The target is an MbtH-like domain-containing protein.

Target sequence: MTSVFDRDDIQFQVVVNHEEQYSIWPDYKAIPNGWRAVGKSGLKKDCLAYIDEVWTDMRPLSLRQQMAEAAAQ

Starting antibody Fv, numbered sequentially along each chain: VH: QVQLKQSGPGLVQPGGSLSITCTVSGFKITLYGFHWVRQSPGKGLEWLGVIFHLGETFYNTPFTSRLSINKDNSKSQVFFKMNSLQSNDTAIYYCARSSLWSPRVLEYWGQGTLVTVSA VL: DIQMTQSPVILSVSPGERVSFSCRASQSIDKKLHWYQQRTNGSPRLLIKYASTLQSGIPSRFSGSGSGTDFTLSINSVESEDIADYYCQQSDDDVLTFGAGTKLELK

Predicted complex (target, then binder):
């Protein structure tokens, strides 16, 4: 089970949840509930590098919306 | 700065339940796994189980019937629950982080939670 | 489960001396062996991963070697802050196991 994430030689895909938090998943396995593919695939290092580029605000979406609502008042 | 902060110490009656919350900060929680390890004079460091980055769990065999690990990604919290504690469950309980690069290496540890099971 | 045996139980050395810690696995674990330091009243701290890779932020006086079943952690010049217990941990199995530890003390 855990050995697939030890590997640097298999294909992964980048996935995102509804809080706009990112992760990776093997490209051949069904994506767990609550996650969807973003269309980026590659080796583990390529997928993690992509996440570093696109996920720049660590706050979950629900918190960002809450803070935006407070600032508009 | 990477932090894993555990809820405070517990006194548990025999047969009771233990709940510990590990609140984490300084990193992207969905890229990491979280392990639970306990330490006692009798058994030293003992690995209890793991919750992987997307929520899959694996428990050490003696604990499968009474251990539950969960997390809430949006609150940056990892939850440990163990039922049916006895005196030999007295220990310091730790949460620890592992990365996707090294999913079975325990890179950063919480401060520990002392749990005492008394008659 | 893979059993990890650490020796000796206690190491007593003078400041500035080189010290080595031994860890043996009950079966080959390749280089899937990691070392932790635990100071009194502290949590474990990762020192070395995969037998020889120094964790970021760990002083270069720490080094590790070995493969298969026999592993060594070394401190090339012991300092007073190195007084601690040292543990090895294998990650070759799905169930992780630790050695019983070696206590380092200064004379």
């Amino acid at each position: 089970m855990t050995s697939v994430f030890d590997r640097d030689d298999i294909q992964f895909q980048v996935v995102v949840n509804h809080e706009e938090q990112y992760s990776i998943w093997p490209d051949y396995k069904a994506i767990p509930n609550g996650w969807r593919a973003v269309g980026k695939s590659g080796l583990k290092k390529d997928c993690l590098a992509y996440i570093d580029e696109v996920w720049t605000d660590m706050r979950p979406l629900s918190l960002r919306q809450q803070m935006a609502e407070a600032a508009a008042q | 700065q990477v932090q894993l902060k555990q809820s405070g110490p517990g006194l548990v009656q025999p047969g009771g339940s233990l709940s510990i919350t590990c609140t984490v900060s300084g990193f992207k929680i969905t890229l990491y796994g979280f392990h639970w390890v306990r330490q006692s004079p009798g058994k030293g460091l003992e690995w209890l189980g793991v919750i992987f980055h997307l929520g899959e769990t694996f428990y050490n065999t003696p604990f499968t019937s009474r251990l539950s690990i969960n997390k809430d990604n949006s609150k940056s919290q990892v939850f440990f629950k163990m039922n049916s504690l006895q005196s030999n469950d007295t220990a310091i309980y730790y949460c620890a982080r592992s990365s996707l690069w090294s999913p079975r290496v325990l890179e950063y540890w919480g401060q520990g939670t002392l749990v005492t099971v008394s008659a | 489960d893979i059993q990890m045996t650490q020796s000796p139980v206690i190491l007593s050395v003078s400041p500035g001396e080189r010290v080595s810690f031994s860890c043996r696995a009950s079966q080959s674990i390749d280089k899937k062996l990691h070392w932790y330091q635990q100071r009194t009243n502290g949590s474990p701290r990762l020192l070395i991963k995969y037998a020889s890779t120094l964790q970021s932020g760990i002083p270069s006086r720490f080094s590790g070697s070995g493969s298969g079943t026999d592993f060594t952690l070394s401190i090339n010049s012991v300092e007073s802050e190195d007084i601690a217990d040292y543990y090895c941990q294998q990650s070759d199995d799905d169930v992780l196991t630790f050695g019983a530890g070696t206590k380092l003390e200064l004379k």

Everything said here about structures and binding is computed, not measured.

The first mutant, heavy-chain T30L/L31Y, is a far poorer predicted binder than the starting design. In CDR-H1, T30 hydrogen-bonds to the backbone of target Y22, and L31 rests against target S23 and I51. The mutant finds no reliable placement. Leucine lacks threonine's hydroxyl and tyrosine needs more room, so either mutation could be responsible.

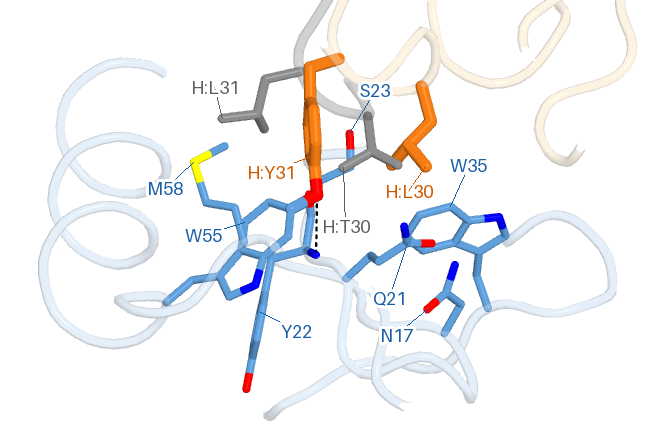
Heavy-chain T30L/L31Y near target Q21, Y22 and S23, with old side chains gray, new ones orange and target residues blue. In every panel, a dashed line is a polar contact in that particular model; some don't hold up in repeat predictions, and the text doesn't count them.

With heavy-chain L54F/R104F, the modelled interface deteriorates sharply. In CDR-H2, F54 keeps leucine's contacts with target W25, P32 and W35 and adds V15 and S23. In CDR-H3, F104 lies against target M1, S3 and D6 but cannot form arginine's salt bridge to D6. The extra packing may not repay that loss, though neither mutation is tested alone.

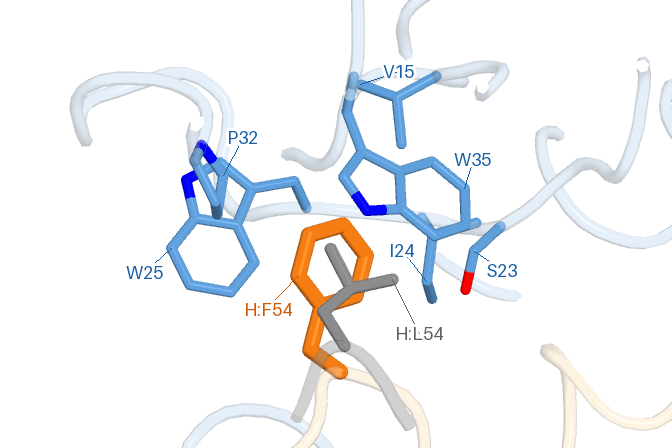
Heavy-chain L54F beside target W25, P32 and W35.

Heavy-chain F27V is expected to be a weaker binder. Both side chains only graze target M58, so the contacts do not explain the result. The ring may help shape CDR-H1.

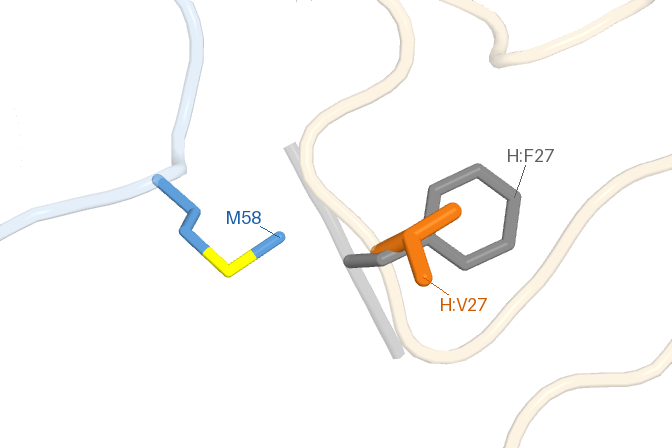
Heavy-chain F27V near target M58.

Heavy-chain L31Q/F52L/H53G is much less likely to bind, by the model. F52 has no lasting target contact, but L31 packs against target S23 and I51, while H53 meets target F5 and hydrogen-bonds to the I24 backbone. Glutamine makes the former polar and glycine removes the latter side chain, which may explain why no dependable pose emerges.

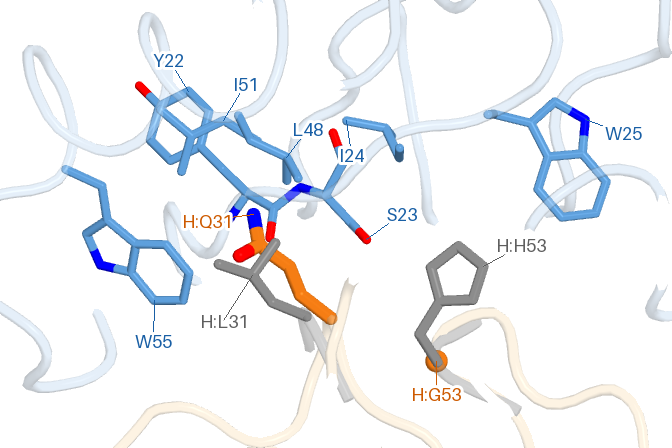
Heavy-chain L31Q and H53G laid onto the earlier pose, near target S23, I24 and I51.

Heavy-chain F27V/K28A/R104S is predicted to diminish binding greatly. A28 still touches target W55 but loses lysine's hydrogen bond to its backbone and the packing against target M58. S104 gives up the salt bridge to target D6. These losses probably compound the cost already seen for F27V.

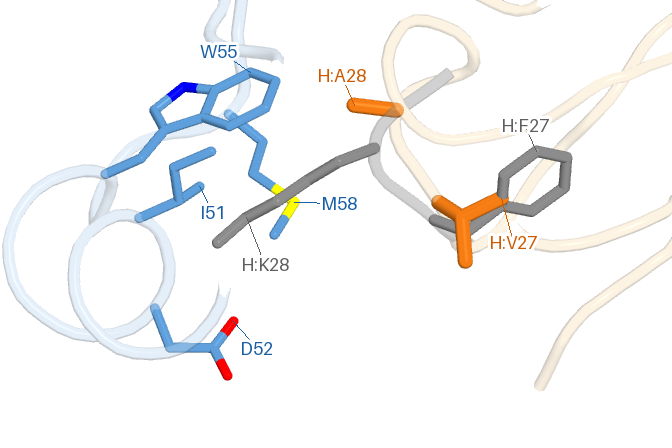
Heavy-chain K28A and F27V near target W55 and M58.

Light-chain V95T leaves predicted binding essentially unchanged. This CDR-L3 position makes no sustained target contact with either side chain, and the starting design remains the best design so far.

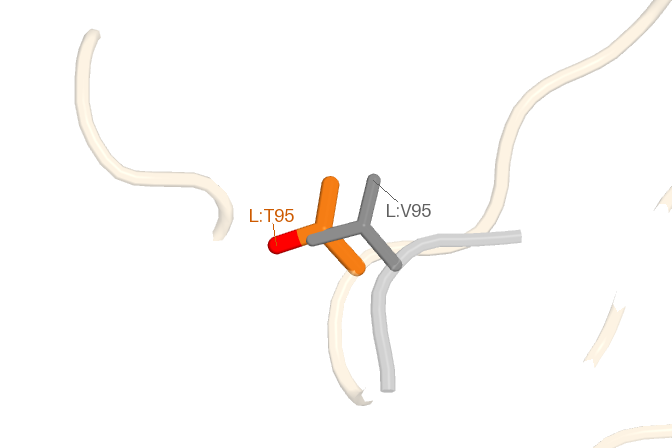
Light-chain V95T, with no target residue close enough to draw.

Heavy-chain L54R/L100A/P103A is expected to be a much weaker binder. Arginine brings charge to the nonpolar patch around target W25. The alanines trim CDR-H3, where L100 packs against target F5 and I24, and P103 against F5 and D6. The model cannot place this mutant with confidence, and the mutations' effects cannot be separated.

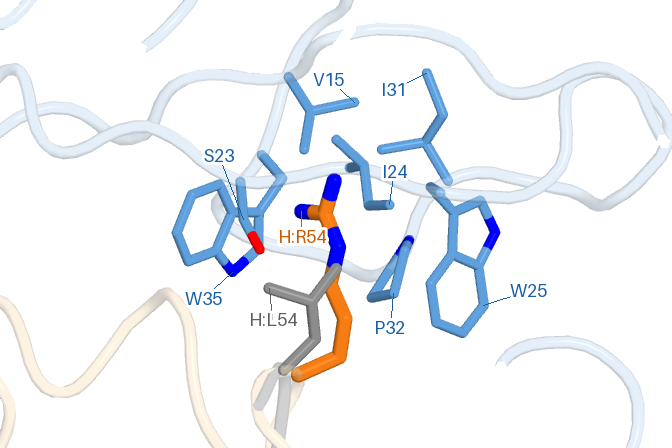
Heavy-chain L54R laid onto the earlier pose, among target W25, P32 and W35.

For heavy-chain L54D, the modelled interface deteriorates severely. Aspartate touches target W25 and F5 but leaves P32 and W35, and a new hydrogen bond from heavy-chain R104 to the target M1 backbone does not compensate. A carboxylate is costly to strip of water, which probably makes it unsuited to this patch.

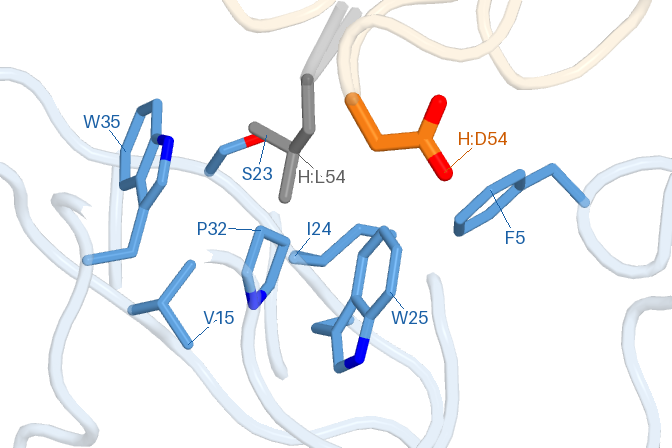
Heavy-chain L54D near target F5, W25, P32 and W35.

Heavy-chain L54E is a far poorer predicted binder too. Where leucine nestles against target W25, P32 and W35, glutamate yields no trustworthy pose. Lengthening the acid does not help, suggesting that charge is the difficulty.

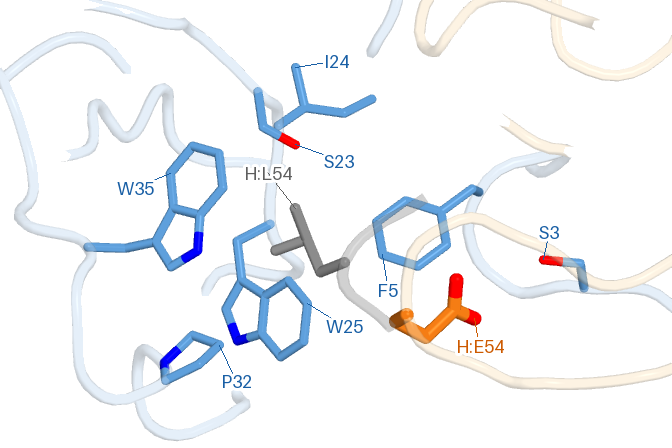
Heavy-chain L54E near target W25, P32 and W35.

Heavy-chain F52M/L54I is predicted to boost binding. Isoleucine preserves leucine's nonpolar contacts with target W25, P32 and W35, and flexible M52 brushes target F5, where phenylalanine had no regular contact. These small differences do not reveal which mutation helps. Both are carried forward in the best design so far.

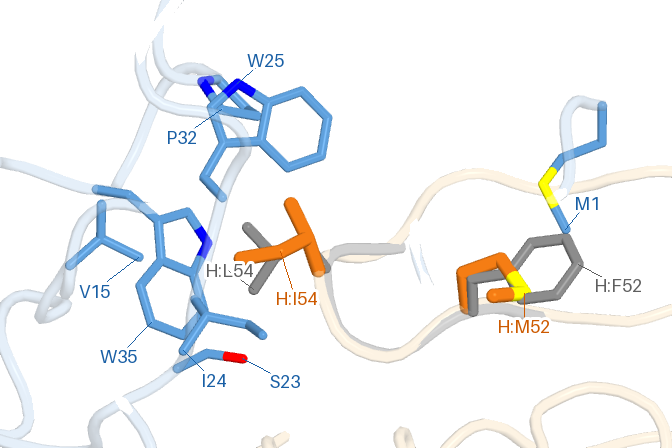
Heavy-chain L54I and F52M near target M1, W25, P32 and W35.

Against that design, heavy-chain I29V/H53F is about equally likely to bind, by the model. Position 29 skims target Q21 either way. F53 stays against target F5 but loses the hydrogen bond to the I24 backbone, while heavy-chain L31 picks up target W55. That bond therefore seems dispensable when a ring remains. Neither mutation is kept.

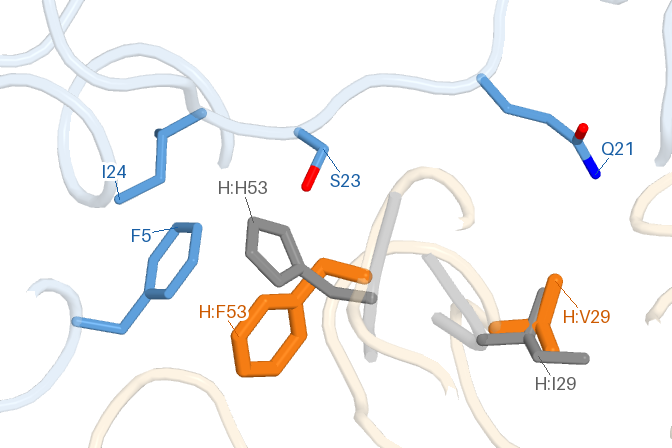
Heavy-chain H53F and I29V near target F5, Q21 and I24.

With heavy-chain P103V, the modelled interface improves. Valine retains proline's packing against target F5 and D6, adds T2, and forms a backbone hydrogen bond to D6. Proline has no backbone NH to donate, so freeing that group plausibly contributes. Nearby, heavy-chain F58 gains contact with target T2, while heavy-chain L100 loses target F5. V103 joins the best design so far.

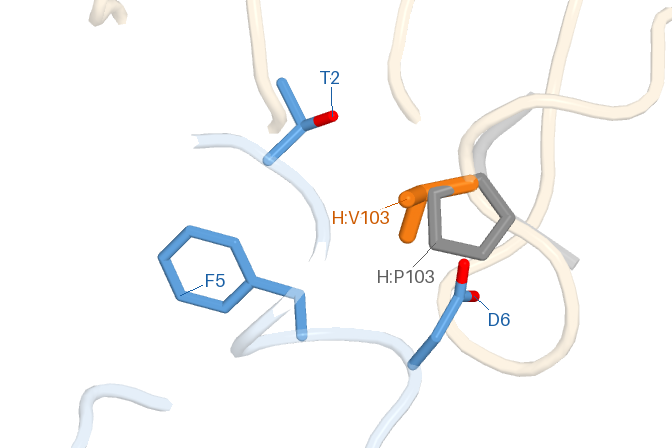
Heavy-chain P103V beside target T2, F5 and D6.

Heavy-chain G33F/I54L/E56D is expected to be a stronger binder. F33 sets a ring against target T2 and F5, where glycine made no steady contact. The restored L54 covers the same patch as isoleucine, and the shorter D56 largely withdraws from target W25.

Heavy-chain H53 now reaches target W25 and heavy-chain L100 regains target F5, while light-chain D94 gains a hydrogen bond to the target M1 backbone. Heavy-chain M52 and F58 lose target F5 and T2, respectively. Filling the space at position 33 is an attractive explanation, but no mutant isolates it. All three mutations enter the best design so far.

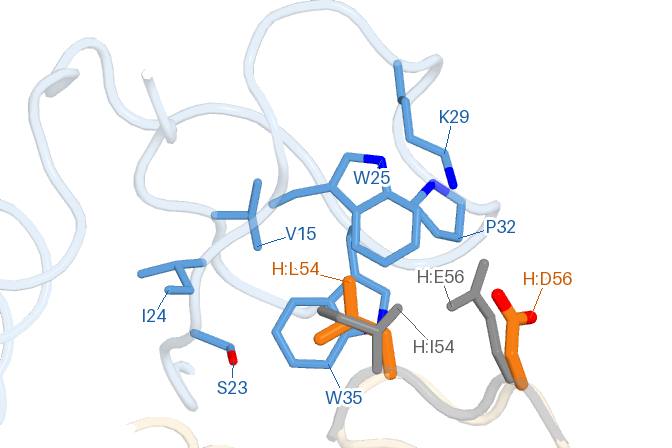
Heavy-chain I54L and E56D near target W25, P32 and W35.

Heavy-chain F58W/L100T with light-chain D94I is predicted to diminish binding drastically. W58 loses phenylalanine's contact with target M1. The smaller, polar T100 keeps target I24 but gives up F5, L48 and the backbone hydrogen bond to K44. I94 cannot make aspartate's hydrogen bonds to the backbone of target M1 and T2. Heavy-chain V103 also loses its bond to target D6, suggesting a general loosening around the target's N-terminus.

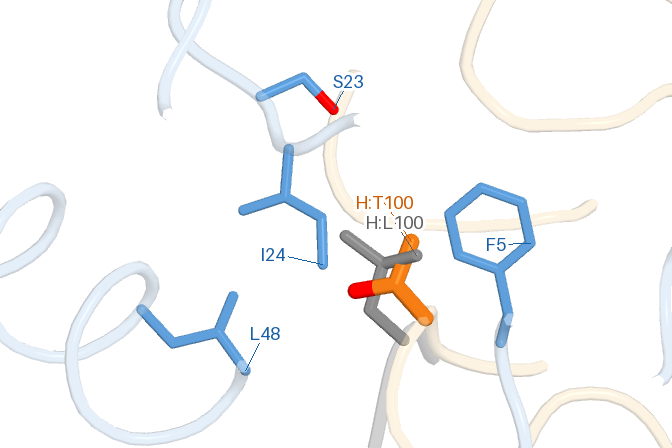
Heavy-chain L100T near target F5, I24 and L48.

Heavy-chain T30N/L31I/L54P is much less likely to bind, by the model. N30 loses threonine's hydrogen bonds to target Y22 and S23, I31 moves from target S23 and I51 to W35 and W55, and P54 lets go of target W35. The pose shifts, bringing heavy-chain F27 against target R59, P60 and L63 but breaking the bonds from heavy-chain K28 and H53 to the target backbone. Being polar may not be enough at position 30, although the other mutations could equally drive the shift.

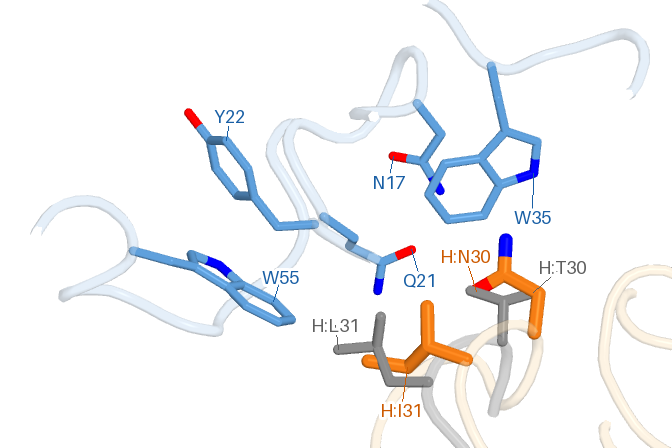
Heavy-chain T30N and L31I near target Q21, Y22, W35 and W55, with the old binder laid onto the new pose.

The best design overall carries heavy-chain G33F/F52M/E56D/P103V. It is a far better predicted binder than the starting design, with a confidently modelled interface.

Final sequence: VH: QVQLKQSGPGLVQPGGSLSITCTVSGFKITLYFFHWVRQSPGKGLEWLGVIMHLGDTFYNTPFTSRLSINKDNSKSQVFFKMNSLQSNDTAIYYCARSSLWSVRVLEYWGQGTLVTVSA VL: DIQMTQSPVILSVSPGERVSFSCRASQSIDKKLHWYQQRTNGSPRLLIKYASTLQSGIPSRFSGSGSGTDFTLSINSVESEDIADYYCQQSDDDVLTFGAGTKLELK

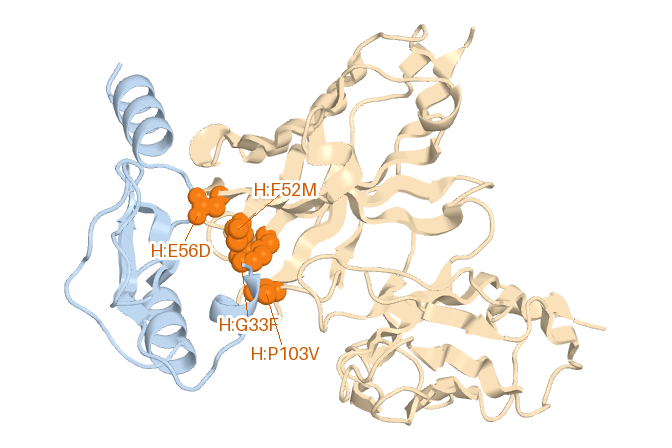
The whole final complex, with the target pale blue, the binder pale orange and side chains that differ from the start as orange spheres.

For this target, the predictions favor a branched, nonpolar leucine or isoleucine at heavy-chain 54, against target W25, P32 and W35. They also favor covering the target's N-terminal region, with an aromatic ring at heavy-chain 33, valine with its backbone NH at 103, and hydrophobic side chains at 52, 58 and 100. Heavy-chain 53 accepts histidine or phenylalanine against target F5.

The favored design keeps heavy-chain L31 for packing and heavy-chain K28, T30 and R104 and light-chain D94 for hydrogen bonds, with R104 now bonding to target T2 rather than pairing with D6. Evidence for these comes only from combined mutations. The clearest things to avoid are an acid at heavy-chain 54 and valine in place of heavy-chain F27. Trading established hydrogen bonds for extra packing does not, by itself, promise better predicted binding.